A nanobody against the RNA polymerase-binding protein Rnk

The target is Rnk from Cytophagales: MNTLIISRLDYQRLQQWIGRAKTDFNFSNNQTNEILRTVNEATLLDPADMPADVVTMNSRVRLTYPESNHTLEVQLVYPELANIEKKRISIFAPLAVAILGCRQGTLTKMNTPNGTVTIKIEEVIYQPEAAGHMAL

The starting nanobody is: QVQLAESGGGLVQPGGSLRLSCSASGGFSGADGVGWYRQAPGKQRELVASIEFLVPDSTNYADSVKGRFTISRDNVEKRVYLEMNNLKPEDTAVYYCNAKVDGADYWGQGTQVTVSS

Modelled complex:
Amino acid sequence: MNTLIISRLDYQRLQQWIGRAKTDFNFSNNQTNEILRTVNEATLLDPADMPADVVTMNSRVRLTYPESNHTLEVQLVYPELANIEKKRISIFAPLAVAILGCRQGTLTKMNTPNGTVTIKIEEVIYQPEAAGHMAL
Amino acid sequence: QVQLAESGGGLVQPGGSLRLSCSASGGFSGADGVGWYRQAPGKQRELVASIEFLVPDSTNYADSVKGRFTISRDNVEKRVYLEMNNLKPEDTAVYYCNAKVDGADYWGQGTQVTVSS
Repeated sequence: MNTLIISRLDYQRLQQWIGRAKTDFNFSNNQTNEILRTVNEATLLDPADMPADVVTMNSRVRLTYPESNHTLEVQLVYPELANIEKKRISIFAPLAVAILGCRQGTLTKMNTPNGTVTIKIEEVIYQPEAAGHMAL
Repeated sequence: QVQLAESGGGLVQPGGSLRLSCSASGGFSGADGVGWYRQAPGKQRELVASIEFLVPDSTNYADSVKGRFTISRDNVEKRVYLEMNNLKPEDTAVYYCNAKVDGADYWGQGTQVTVSS
């Protein structure tokens, strides 16, 4: 059972990006369908009501891969700002889909060509909603 | 849009080696990973090797190439390589670089590898 939490603002923006991706023949239907399933199954809250320990768009998070004990810090961003060398991953990246809406301290899974990888949300380092960075 | 370019293909005798290289416009900065695929005449394109950039121990190989092929990334040159050793005639194919960037798949034009005596 997936108990993900996504803000209504992120939901609206994600729907717009998914719509644009569906018109791009370079995107696979599997990728967009995974994102759609995640956002459509999530609990929606207004940005002001978001718990501070939930991974949201533009959040910076620390992750641990328990099976290998590797740690990684990433920031979730919309595609125009993606830069993997700066650890900014787009929502269309499988890692981003796996962690969006998850709470700090929980485990989630990501599919890779080598099988399923377990990921722990170790810390939400920065969440725009908690920092009050929701104003335009 | 991302443009991929493969190089390093050619004609080689059985037991020989080749190193394929893939470059991307923008140097893979938005890419989550890279795969090498191959397609022999009359066959479907198949995955040969892949690497995920953010997943530890993320290299994957088709059973037919394990121990002979190595995928690697050079962050300085902004290239992904496929080192192919102990080549066999059944490795003959067009080899394609694939990159996943912002959820979209991009493909190169392919490079021919021919293993023949």

The site on Rnk spans helices, strands and loops. It offers aromatic rings (F25, F27, Y65, F92), prolines (P79, P94, P113), aliphatic side chains (L72, L95, V117) and polar groups (E80, T112, N114). Numbering is sequential along each chain, with no antibody scheme applied to the binder's framework or its three binding loops, CDR1 to CDR3. All structures and binding outcomes here are computed, not measured.

The first candidate changes P to M at position 56, in CDR2, and is predicted to weaken binding. Methionine replaces a ring that restrains the backbone with a long, flexible side chain. Neither this candidate nor the starting nanobody can be placed reliably on Rnk, so contacts offer no explanation.

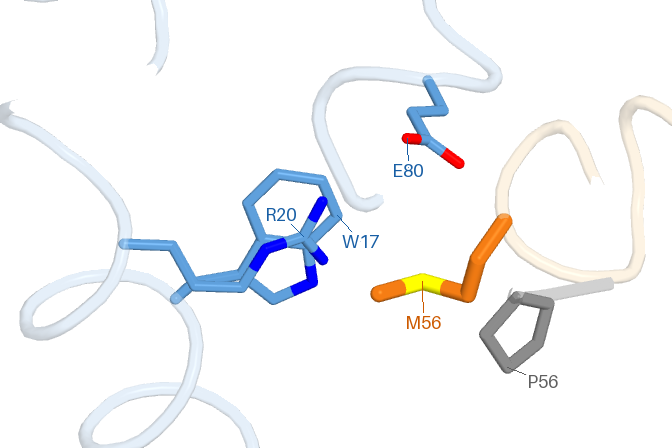
P to M at position 56, with the old side chain in gray, the new one in orange and target residues W17, R20 and E80 in blue. Here and below, any dashes link polar atoms that lie close in one sampled model; the text follows the consensus of the predictions, so the two can differ.

Next door, D to N at position 57 leaves predicted binding about the same. The mutation removes a negative charge while keeping nearly the same shape. The binding mode stays uncertain, and the change is not kept.

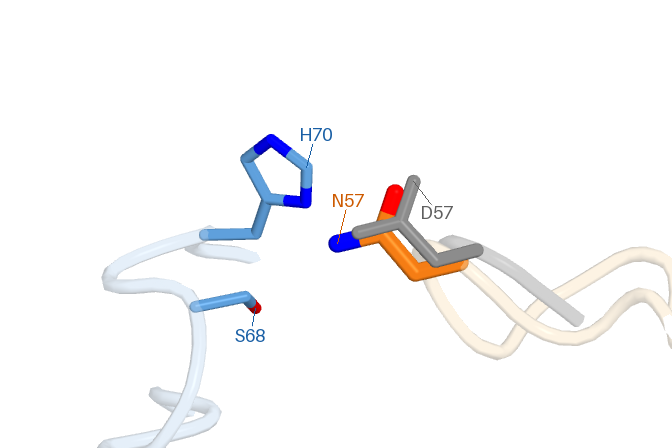
D to N at position 57, with target residues S68 and H70.

Changing L to I at position 54, also in CDR2, is predicted to weaken binding. Isoleucine is similarly hydrophobic but branches closer to the backbone. Without a dependable pose, the cost cannot be traced to any contact.

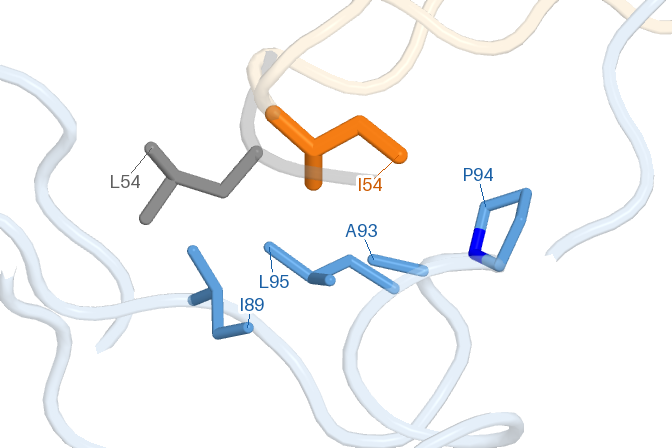
L to I at position 54, with target residues I89, A93, P94 and L95.

In CDR3, A to T at position 104 is predicted to weaken binding. Threonine adds bulk and a hydroxyl, but where these would lie against Rnk is unresolved.

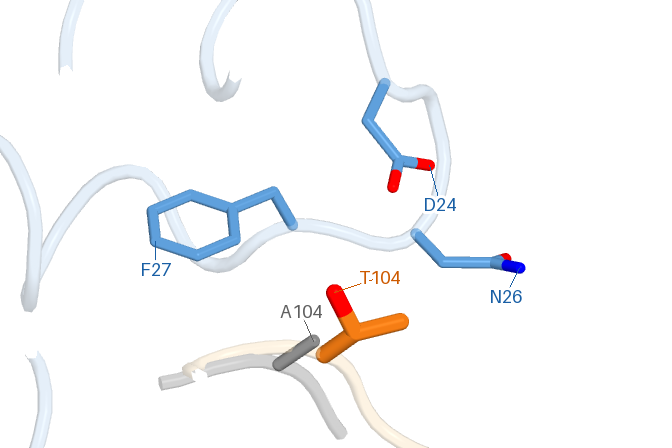
A to T at position 104, with target residues D24, N26 and F27.

Back in CDR2, D to L at position 57 gives weaker predicted binding, again with no settled pose. Since asparagine removes the same charge harmlessly, leucine's bulk or hydrophobicity is the likelier cause.

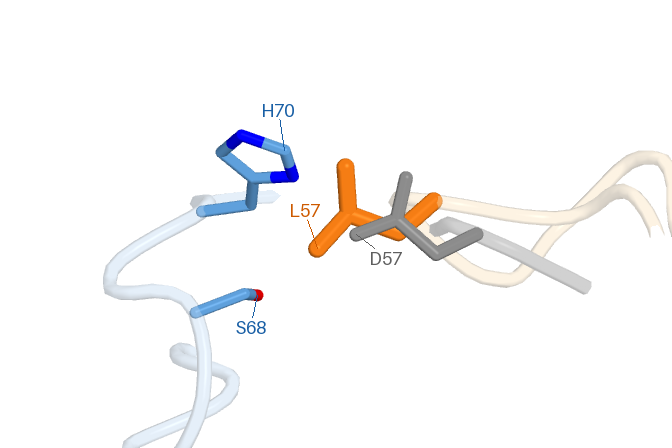
D to L at position 57, with target residues S68 and H70.

Two CDR2 mutations together, P to V at position 56 and T to V at position 59, are predicted to weaken binding. One removes the proline ring and the other trades a hydroxyl for a methyl group. Their effects cannot be separated, and the placement remains doubtful. The starting sequence is still the working design.

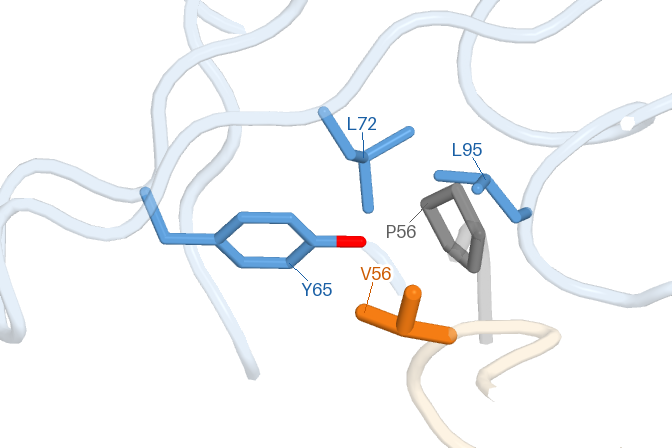
P to V at position 56, with target residues Y65, L72 and L95.

The next candidate combines E to Y at position 52, in CDR2, with D to W at position 102, in CDR3, and is predicted to strengthen binding. A credible pose now emerges. The binder's Y52 rests against target T112 and P113. Its W102 lies against target W17, F25, F27, P79 and E80, and hydrogen bonds to the backbone of P79. Carboxylates are costly to strip of water, whereas aromatic rings sit well on prolines and other rings, which plausibly explains the gain. This comparison credits only the pair, and both mutations enter the working design.

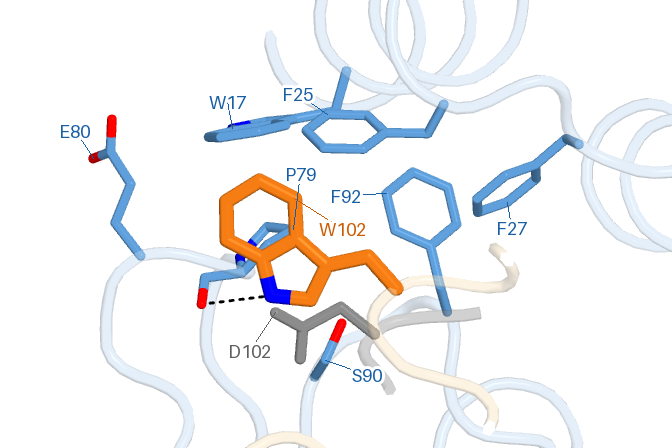
D to W at position 102, with target residues W17, F25, F27, P79, E80, S90 and F92.

On this background, D to E at position 32, in CDR1, is predicted to weaken binding. The aspartate sits against target A93 and P94, while the glutamate candidate has no reliable placement. The charge is unchanged, so the extra methylene may be more than this spot accommodates.

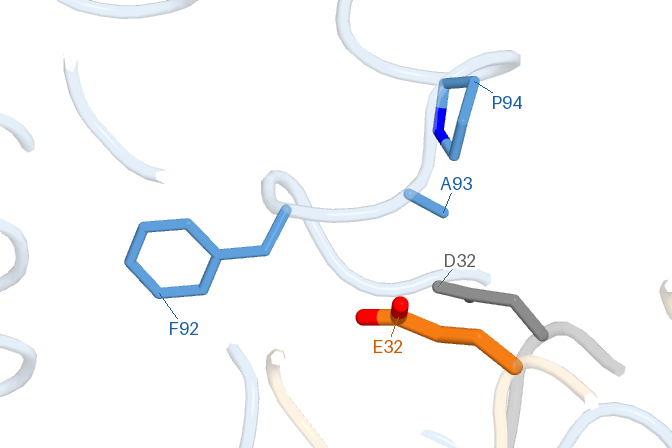
D to E at position 32, with target residues F92, A93 and P94.

With Y to F at position 52, predicted binding weakens. The ring that meets target T112 and P113 survives, yet the pose becomes uncertain. This suggests a role for the tyrosine hydroxyl, although the modelled contacts show no hydrogen bond that would explain it.

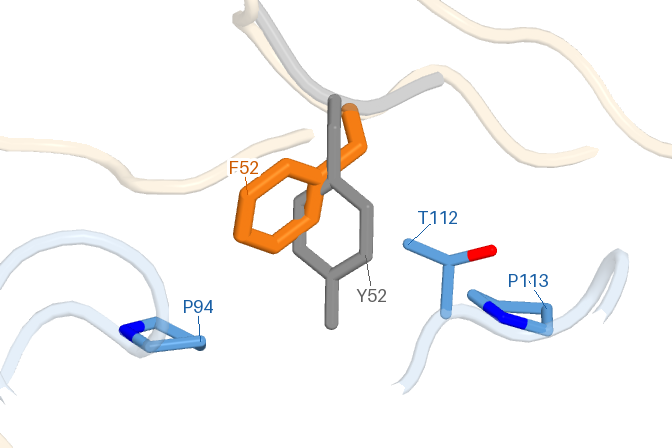
Y to F at position 52, with target residues P94, T112 and P113.

Mutating S to E at position 58, in CDR2, is predicted to weaken binding greatly. The serine only grazes target N114, but with glutamate the complex is no longer well defined. A longer, charged side chain may be hard to fit and keep hydrated so near the target.

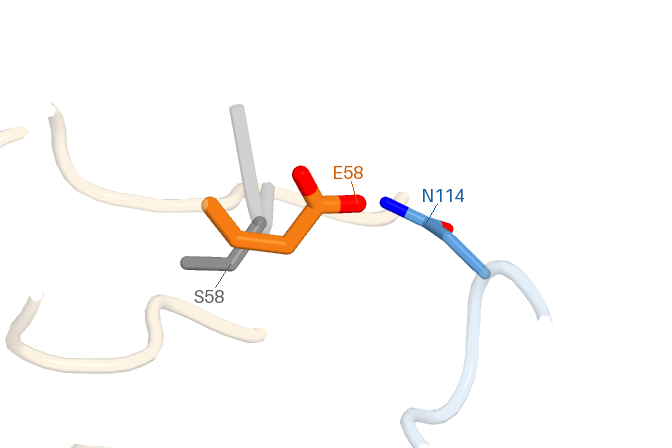
S to E at position 58, with target residue N114.

Reverting W to D at position 102 is predicted to weaken binding. The indole that contacts the target's aromatic cluster and P79 is gone, and so is the dependable pose. Because the binder keeps Y52, this candidate isolates the tryptophan's contribution: the tyrosine alone is not enough to hold the modelled complex. W102 stays in the working design.

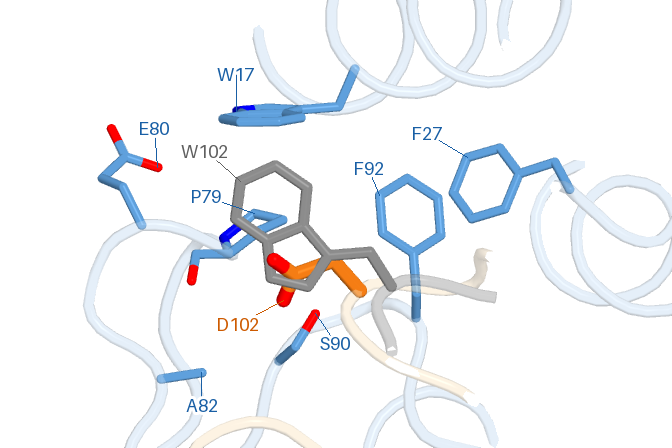
W to D at position 102, with target residues W17, F27, P79, E80, A82, S90 and F92.

In CDR1, F to K at position 28 makes no appreciable difference to predicted binding. The phenylalanine merely brushes target I84, and the lysine finds no lasting partner, as might be expected at an exposed rim. Elsewhere, binder S29, Y52 and S58 gain contacts with target A82, M110 and N114 respectively, while binder L54 leaves target L72 and K87 and binder V55 leaves M110. These shifts may cancel. The working design retains F28.

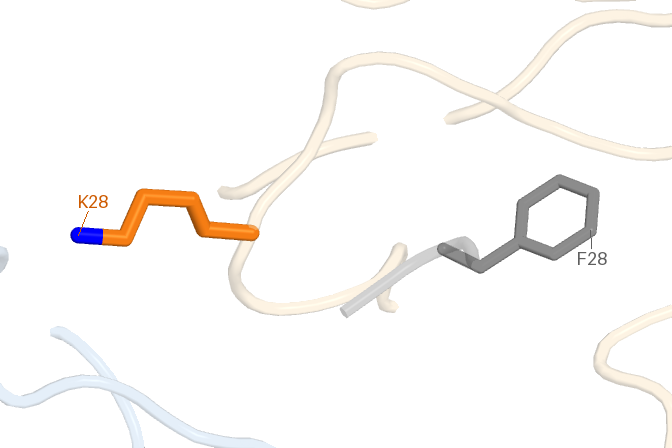
F to K at position 28, with no target residue near enough to be drawn.

Changing G to R at position 30, in the same loop, is predicted to strengthen binding greatly. The glycine lightly touches target A82, and the arginine extends that faint contact to P79 and E80. Meanwhile, binder S50 and S58 gain hydrogen bonds to target N114 as binder T59 loses its own, and binder V55 and N60 lose their packing with target M110 and P113 respectively. Attraction to the acidic E80 or a less flexible loop may help, but the direct contacts hardly explain so large a gain. R30 joins the working design.

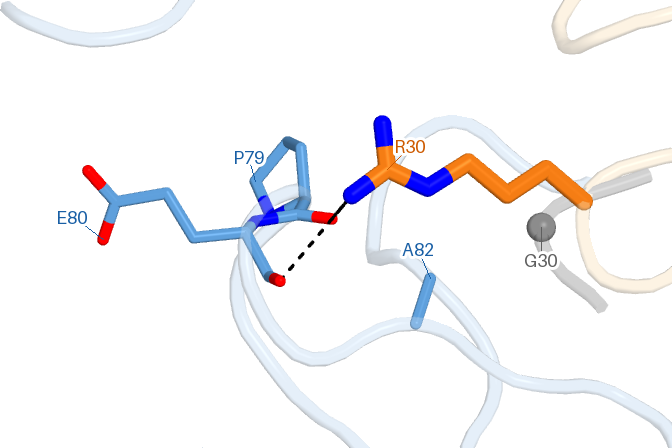
G to R at position 30, with target residues P79, E80 and A82.

In CDR2, V to M at position 55 brings a large drop in predicted binding. The valine fits against target V117, whereas the methionine candidate cannot be positioned with confidence. Both side chains are hydrophobic, so valine's short, branched shape is probably what matters.

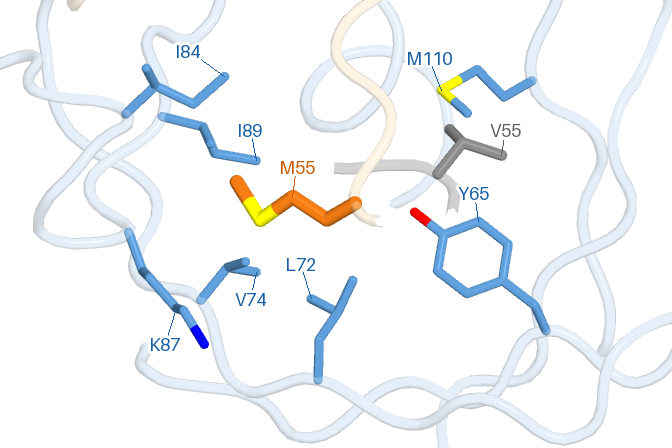
V to M at position 55, with target residues Y65, L72, V74, I84, K87, I89 and M110.

The mutation D to G at position 57 is predicted to strengthen binding. The aspartate has no consistent partner, and the glycine just reaches target H70. The larger changes are nearby: binder V55 and P56 settle against target Y65 and L72 respectively, and binder N60 gains a hydrogen bond to target N114 as S50 loses one. Binder L54 gives up target L72 and K87. Asparagine is neutral here and leucine unfavorable, albeit in the starting sequence, so the benefit may come from glycine's backbone freedom more than from removing charge. G57 is carried forward.

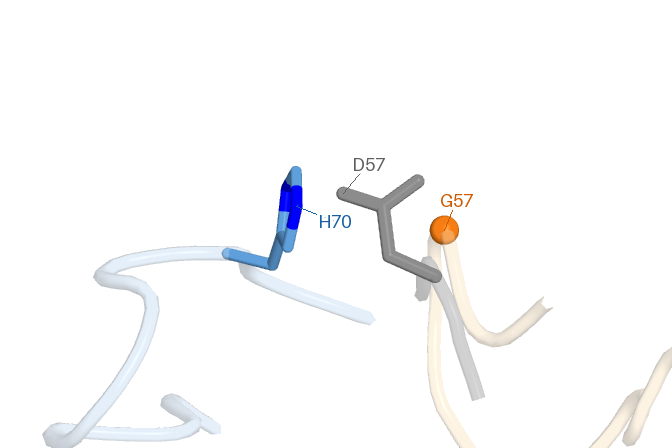
D to G at position 57, with target residue H70.

The best design overall carries R30, Y52, G57 and W102: QVQLAESGGGLVQPGGSLRLSCSASGGFSRADGVGWYRQAPGKQRELVASIYFLVPGSTNYADSVKGRFTISRDNVEKRVYLEMNNLKPEDTAVYYCNAKVWGADYWGQGTQVTVSS

It is predicted to bind far more strongly than the starting nanobody, and its interface is modelled with moderate confidence.

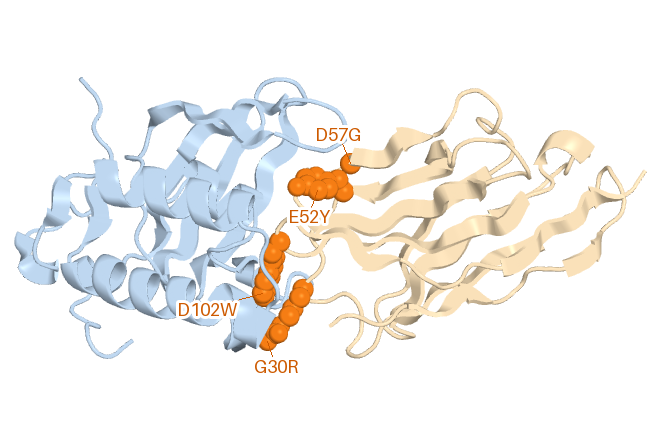
The final complex, with Rnk in pale blue, the nanobody in pale orange and the side chains that differ from the start as orange spheres.

Against this face of Rnk, the predictions favor two aromatic anchors. Tryptophan at binder position 102 has the clearest support, and in the final model it lies against target F25, F27, P79, A82, S90, F92 and A93. Tyrosine at position 52, hydroxyl included, covers target T112 and P113. A compact hydrophobic stretch of CDR2 adds to these anchors, with L54 on target P94 and L95, V55 on Y65 and V117, and P56 on Y65, H70 and L72. Glycine is favored directly after it, at position 57.

Around this core, the predictions favor arginine at binder position 30, which in the final model hydrogen bonds to the backbone of target P79. Binder S29 pairs backbone to backbone with target I84, and framework N60 hydrogen bonds to target N114, though neither position is tested by mutation. The predictions argue against acidic side chains at positions 58 and 102, against lengthening D32 to glutamate or V55 to methionine, and against phenylalanine at position 52. At this site, a side chain appears to need a matching shape as well as suitable chemistry.